Designing a minibinder against a BLUF domain-containing protein

The target is a BLUF domain-containing protein from Sphingobium phenoxybenzoativorans, or possibly one domain of it. The site is a stretch of loop and helices near the end of its chain.

Target sequence: MALTICANAALQKKRQLDIRRKANRSGFFNAVPYGAGMRTGLNSWLYISESTLSFGETPSAIEAIIKVSRSRNATLDVTGALLFSGTRFVQFLEGPFDSISALQASIRNDARHRNVTTLSVRVLNERQFGGWALAFEGESAFVEKVLDKAMTHHQAGSRQGVDSLLTLLKRFS

Starting binder, 74 residues: MTIEEKIEELEEIAVENGDVELIDEAADFAEGLSEIKKKLGSGKSEKEYEFYKALYKILDEELDEALDEIEEKQ

Modelled complex:
């Protein structure tokens, strides 16, 4: 707990220094998803990733993820939902900038998945979820197809896939 | 139009045009519908029922868009 708090403070300071060095950082190398007000606004992150869990590991690993995430996200003032399709994770997280930044770093380094792909990063006007929950866990051919279609829409520059995934995630909140 | 009728129309257009990718897409929709109907009929928990109802709605919307996209290409 103390190390996580210290890491968050260091990350915030590093972020401030980077902003000062780059007077117009947004859009310089890549399309920057965050706009004005990201440090004071409600930040959100939607990602999809590939599970690295074996069939035998999956039930206990999912249980552990839920237990840790529920407590950690409540402490960080983060709400959202997680979906597990049998092969892939989809998660939406919303909360303070520093909390979302810390979770992004932690989640990208988690060995239980790979190929973490950001589908949406936005500053929101209001929370979409009342808490953090597991929206779905199970094997479903159609859920897999919806995830495939969401990736296709994302690659084509359309937000249609993001909207579909958010709809699925919200049905449990 | 029912979801079944939308899937049948999509498949019919795909076959008429010789569009193998669209034929495969229509089959994916049919498989998805079959799964959703099975899960909705199983008497599962309220949360699982609401999830599959959401999937049904998404399926219906994706079918409308698939049919609309074909109409625009003609």
């Amino acid at each position: 707990m103390a190390l996580t708090i210290c890491a968050n403070a260091a990350l915030q300071k590093k972020r401030q220094l980077d902003i000062r060095r780059k007077a117009n950082r947004s859009g310089f190398f890549n399309a920057v998803p965050y706009g004005a007000g990201m440090r004071t606004g409600l930040n959100s992150w939607l990602y999809i990733s590939e599970s690295t869990l074996s069939f035998g590991e999956t039930p206990s690993a999912i249980e552990a993820i839920i237990k840790v995430s529920r407590s950690r996200n409540a402490t960080l003032d983060v709400t959202g939902a997680l979906l597990f399709s049998g092969t892939r994770f989809v998660q939406f997280l919303e909360g303070p900038f520093d909390s979302i930044s810390a979770l992004q770093a932690s989640i990208r380094n988690d060995a239980r998945h790979r190929n973490v792909t950001t589908l949406s990063v936005r500053v929101l006007n209001e929370r979409q979820f009342g808490g953090w929950a597991l929206a779905f866990e199970g094997e479903s051919a159609f859920v897999e197809k919806v995830l495939d279609k969401a990736m296709t829409h994302h690659q084509a520059g359309s937000r249609q896939g993001v909207d579909s995934l958010l709809t699925l995630l919200k049905r449990f909140s | 139009m029912t979801i079944e009728e939308k899937i049948e129309e999509l498949e019919e257009i795909a076959v008429e045009n010789g569009d193998v990718e669209l034929i495969d897409e229509a089959a994916d929709f049919a498989e998805g519908l079959s799964e959703i109907k099975k899960k909705l009929g199983s008497g599962k928990s309220e949360k699982e029922y609401e999830f599959y109802k959401a999937l049904y709605k998404i399926l219906d919307e994706e079918l409308d868009e698939a049919l609309d996209e074909i109409e625009e290409k003609q």

Every structure and outcome here is computed by a prediction model, and none is measured. Each round makes replacements in the best design so far and is compared with it.

1. Q: The starting binder has no reliable placement on the target, and so no dependable contacts. What do Leu55Phe and Ile58Val, in its third helix, do?
A: The variant is less likely to bind, by the model, and is set aside. It also lacks a convincing pose, so contacts cannot explain the difference.

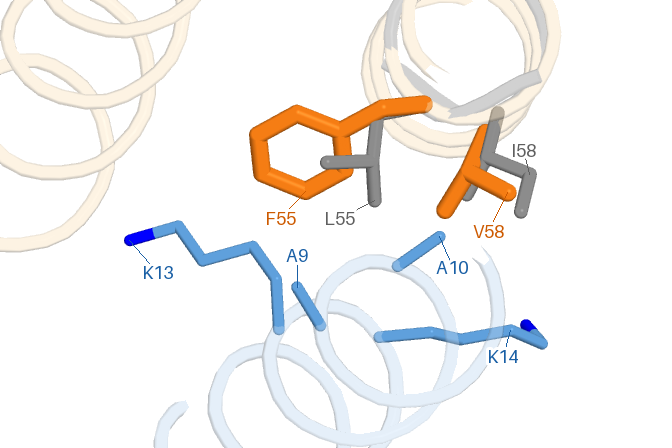
Leu55Phe and Ile58Val near target Ala9, Ala10, Lys13 and Lys14, with old side chains gray, new ones orange and target residues blue. In every panel, a dashed line is a polar contact in that particular model; the text goes by what most predictions agree on, which may be fewer bonds.

2. Q: What about Phe51Met and Glu65Met, in the same unplaced helix?
A: The pair is predicted to strengthen binding and is kept. The binder now settles on the site, with Met51 against target Phe136 and Met65 making no consistent contact. Flexible methionine may fit beside that ring more easily, though neither replacement is tested alone.

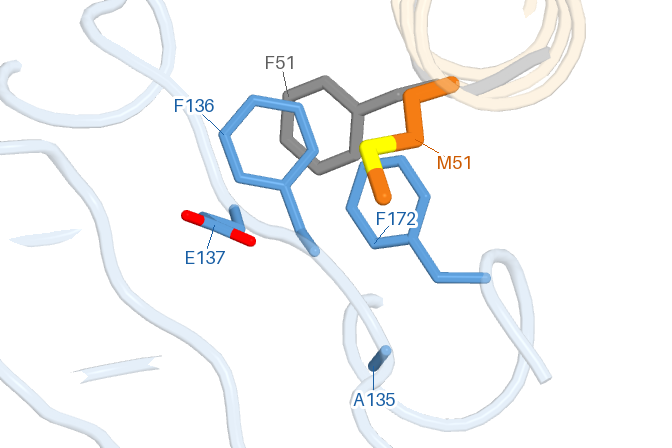
Phe51Met with target Ala135, Phe136, Glu137 and Phe172.

3. Q: Binder Leu55 rests on target Phe142, Val143 and Phe172, and binder Leu59 on Phe142. What follows from Leu55Ala with Leu59Phe?
A: Predicted binding weakens sharply, and both leucines stay. The model can no longer place the binder confidently. Alanine may leave a hydrophobic hollow unfilled, or the new ring may crowd Phe142.

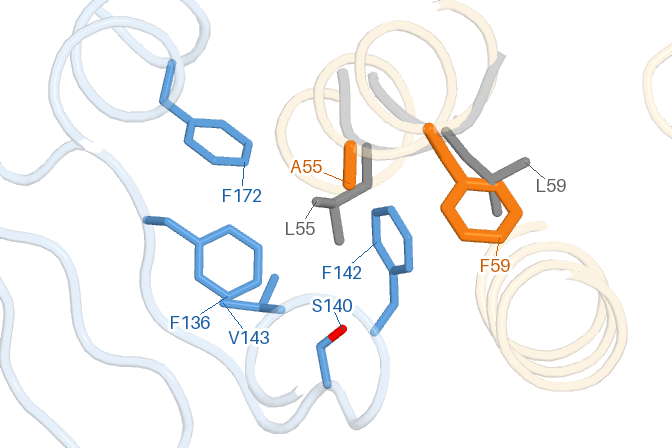
Leu55Ala and Leu59Phe, overlaid on the earlier pose, with target Phe136, Phe142, Val143 and Phe172.

4. Q: How does Leu55Asn fare alone, at that contact with target Phe142, Val143 and Phe172?
A: By the model, this binder is far less likely to bind, and it is dropped. Again no trustworthy pose emerges. Asparagine is near leucine in size, but its amide probably lacks hydrogen-bond partners among these nonpolar side chains.

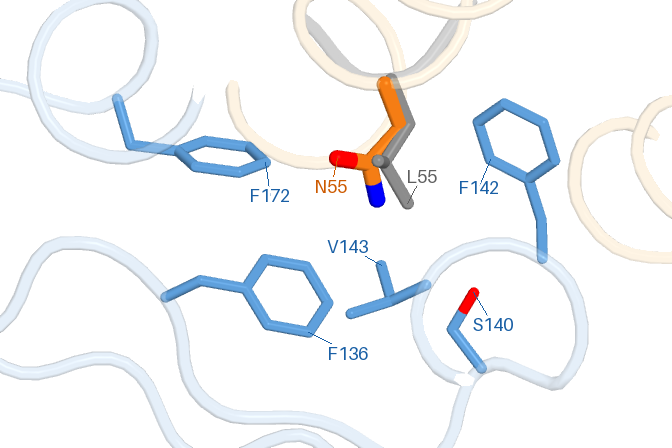
Leu55Asn, overlaid on the earlier pose, with target Phe142, Val143 and Phe172.

5. Q: Binder Glu31, in the second helix, has no regular target contact, while Glu61, in the third, forms a salt bridge with target Arg171. What do Glu31Asp and Glu61Asp do?
A: They are predicted to strengthen binding, and both carry forward. Asp61 keeps the bridge and Asp31 stays uninvolved, so the contacts leave the gain unexplained.

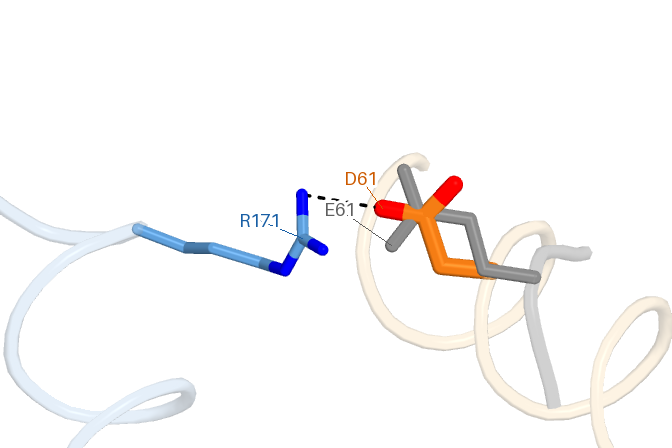
Glu61Asp with target Arg171.

6. Q: Binder Ile58 lies against target Leu168, Arg171 and Phe172. What is the effect of Ile58Ala?
A: The model rates the variant more likely to bind, making it the best design so far. Ala58 only grazes target Phe142, Leu168 and Arg171, but binder Lys57 now meets Arg171, and binder Glu62 meets Phe142 and Val146. A small side chain may let the helix sit closer.

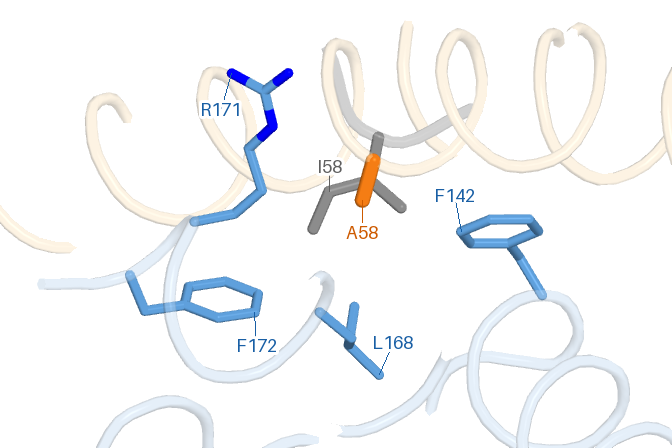
Ile58Ala with target Phe142, Leu168, Arg171 and Phe172.

7. Q: Binder Glu25, in the second helix, makes a salt bridge with target Lys149. What happens with Glu25Asp?
A: Binding is predicted to weaken, so Glu25 remains. The bridge survives, but binder Phe29 leaves target Phe142, and binder Glu35 loses hydrogen bonds to Ser140 and the Phe142 backbone. The shorter side chain may pull the helix out of position.

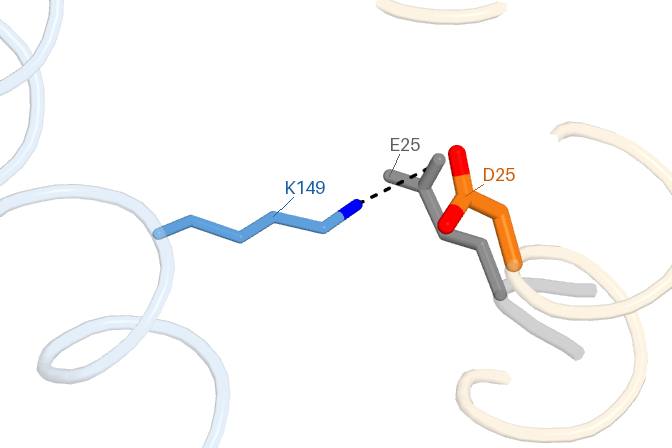
Glu25Asp with target Lys149.

8. Q: Binder Tyr52 touches target Phe136, while binder Glu62 touches Phe142 and Val146 and hydrogen-bonds to Ser164. What comes of Tyr52Trp with Glu62Leu?
A: Together they are predicted to strengthen binding greatly, and both are adopted. Trp52 covers Phe136 and Ser140, and Leu62 nestles against Phe142, Val146, Ser164 and Thr167. Binder Glu25, Glu35 and Met51 gain packing, although binder Glu69 loses a salt bridge to Lys149. A broader ring and an uncharged residue on a largely nonpolar patch could both contribute.

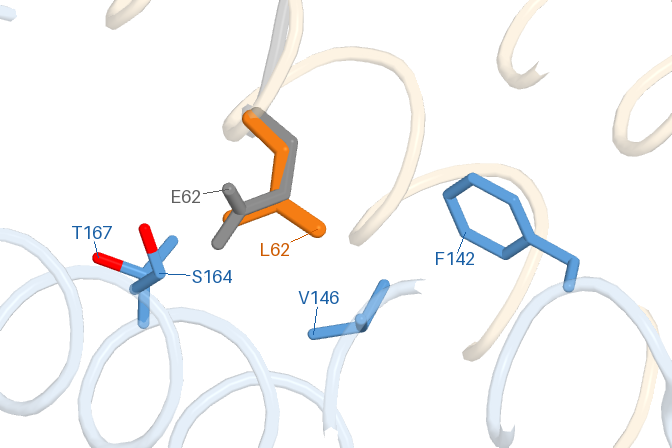
Glu62Leu with target Phe142, Val146, Ser164 and Thr167.

9. Q: Binder Gly32, in the second helix, just brushes target Phe142, and binder Asp61 touches Thr167 and pairs with Arg171. How do Gly32Tyr and Asp61Ser fare?
A: The result is much less likely to bind, by the model, and is discarded. Tyr32 reaches Ala141, Phe142 and Lys145, but binder Glu25, Asp28 and Phe29 lose packing. Ser61 offers Arg171 only a hydrogen bond. The ring may wedge the helix away, the lost charge may matter, or both.

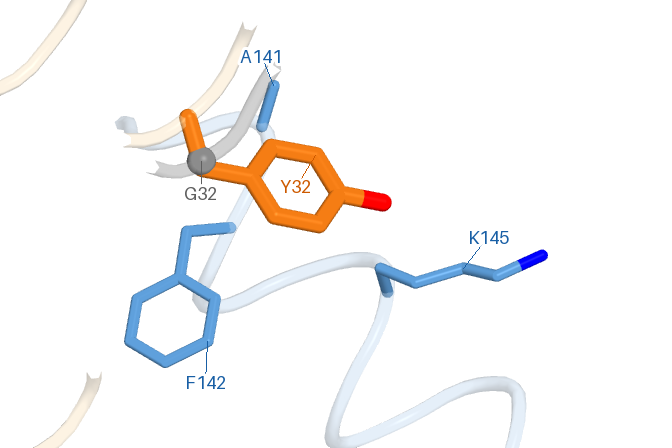
Gly32Tyr with target Ala141, Phe142 and Lys145.

10. Q: Binder Asp64 and Asp68, in the third helix, make no lasting target contact. What do Asp64Gly and Asp68Glu do?
A: Predicted binding is essentially unchanged, and neither is kept. Gly64 makes no steady contact either. Glu68 forms a salt bridge with target Arg21 but approaches target Asp18, so attraction and repulsion may cancel.

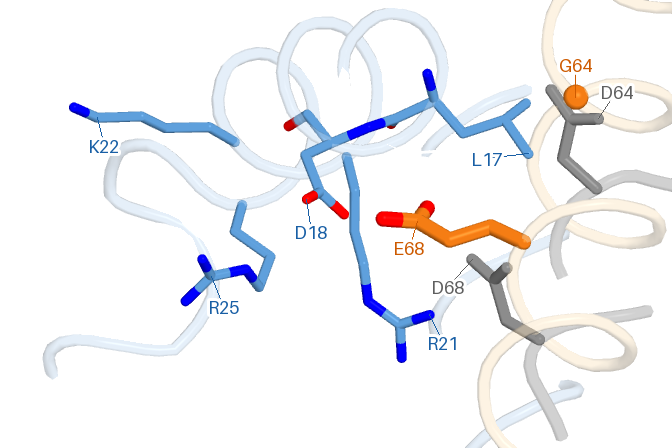
Asp68Glu and Asp64Gly near target Asp18 and Arg21.

11. Q: Binder Leu55 contacts target Phe136, Phe142, Val143 and Phe172, and binder Leu62 contacts Phe142, Val146, Ser164 and Thr167. What about Leu55Phe with Leu62His?
A: The model predicts much weaker binding, so the leucines are retained. Phe55 trades Phe136 for Ser140, while His62 trades Thr167 for Leu168 and hydrogen-bonds to Ser164. Binder Met65 reaches Ser164, but binder Glu25 and Glu35 lose contacts. Either ring could be disturbing the fit.

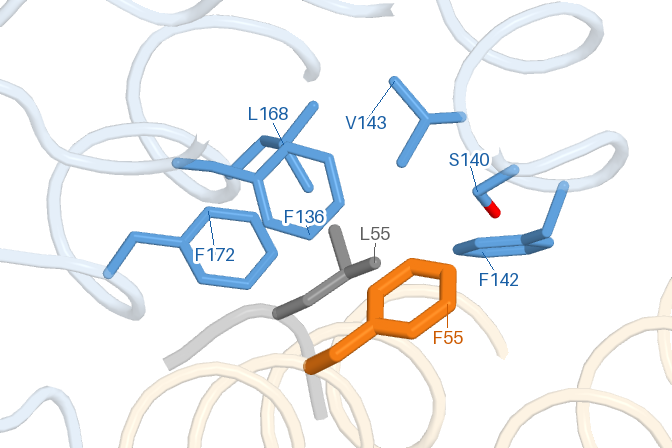
Leu55Phe with target Phe136, Ser140, Phe142, Val143 and Phe172.

12. Q: What does Leu62Met do alone, where leucine meets target Phe142, Val146, Ser164 and Thr167?
A: It is predicted to weaken binding and is not taken up. Met62 keeps Phe142 and Val146 and adds Leu168, but gives up Ser164 and Thr167, and binder Glu25 stops packing against Lys149. Leucine's branched shape seems to suit this spot better.

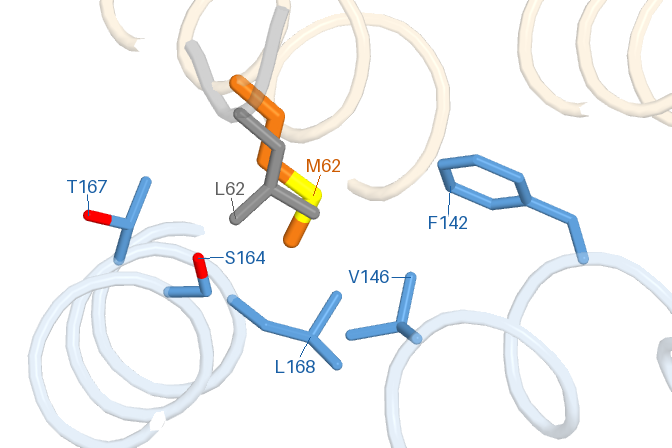
Leu62Met with target Phe142, Val146, Ser164, Thr167 and Leu168.

13. Q: Binder Glu25 lies along target Lys149 and pairs with its charge, and binder Lys57 leans on Arg171. What follows from Glu25Tyr and Lys57Arg?
A: The variant is about as likely to bind, by the model, and the best design so far stands. Both new residues pack against the same partners, but the salt bridge is gone. Given round 7, reach may matter more than charge at position 25, though Arg57 could mask a loss.

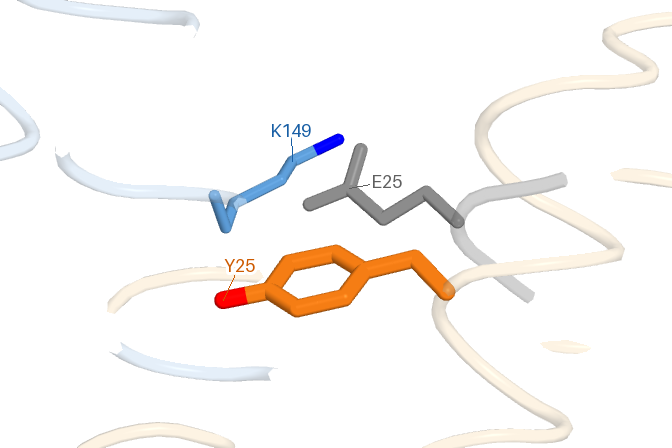
Glu25Tyr with target Lys149.

14. Q: Binder Glu35, in the second helix, sits against target Ser140 and Ala141, hydrogen-bonding to Ser140 and the backbone of Ala141 and Phe142. What does Glu35Tyr do?
A: A large drop in predicted binding leaves Glu35 in place. Tyr35 merely skims Glu139 and Ser140. The carboxylate probably caps the exposed backbone NH groups at the start of a target helix, which tyrosine's ring cannot do.

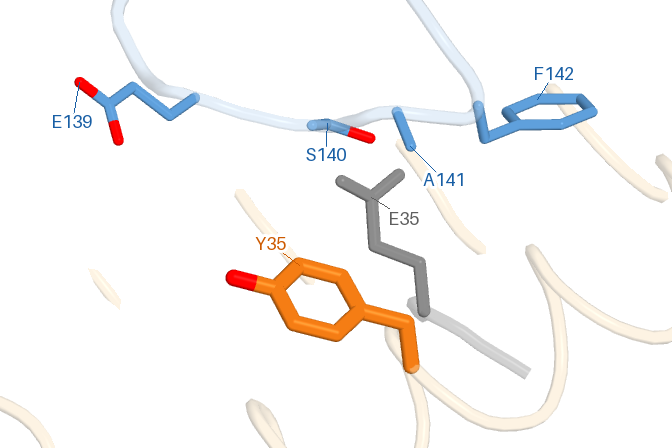
Glu35Tyr with target Glu139, Ser140, Ala141 and Phe142.

15. Q: How does Leu55Lys fare, where leucine meets target Phe136, Phe142, Val143 and Phe172?
A: It is predicted to weaken binding severely and is rejected. Lys55 still touches the phenylalanines but loses Val143, and the binder shifts. Binder Asp31 gains a salt bridge to Lys145, while binder Phe29 leaves Phe142 and Glu35 leaves Ser140. Burying a charge here is probably costly.

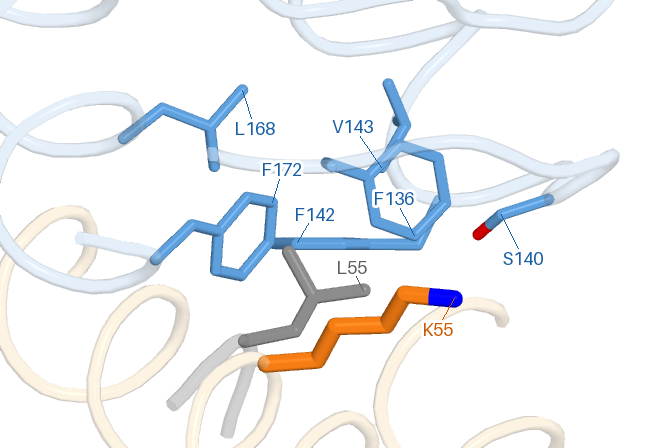
Leu55Lys with target Phe136, Phe142, Val143 and Phe172.

The best design overall comes from round 8 and carries Glu31Asp, Phe51Met, Tyr52Trp, Ile58Ala, Glu61Asp, Glu62Leu and Glu65Met. The model places it confidently and finds it far more likely to bind than the start.

Final binder: MTIEEKIEELEEIAVENGDVELIDEAADFADGLSEIKKKLGSGKSEKEYEMWKALYKALDDLLDMALDEIEEKQ

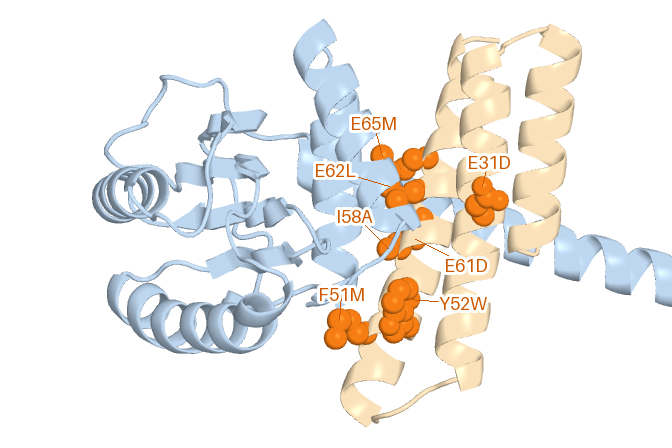
The final complex, with the target pale blue, the binder pale orange and side chains that differ from the start as orange spheres.

What does this target want? The predictions favor nonpolar side chains from the binder's third helix over target Phe136, Phe142, Val143, Val146 and Phe172. Leucine is preferred at binder positions 55 and 62, with Met51, Trp52, Leu59 and the second helix's Phe29 completing the patch. Small alanine is favored over isoleucine at 58.

Around that core, the predictions favor binder Glu35 for hydrogen bonds to target Ser140 and the neighboring backbone. Binder Asp61 pairs with Arg171, and binder Glu25 and Asp28 with Lys149, although tyrosine at 25 appears tolerated.

They argue against polar or charged residues at binder position 55, methionine at 62, aspartate at 25 and tyrosine at 35. Alanine at 55, serine at 61 and rings at 32, 55, 59 or 62 also look risky, but are tested only in pairs.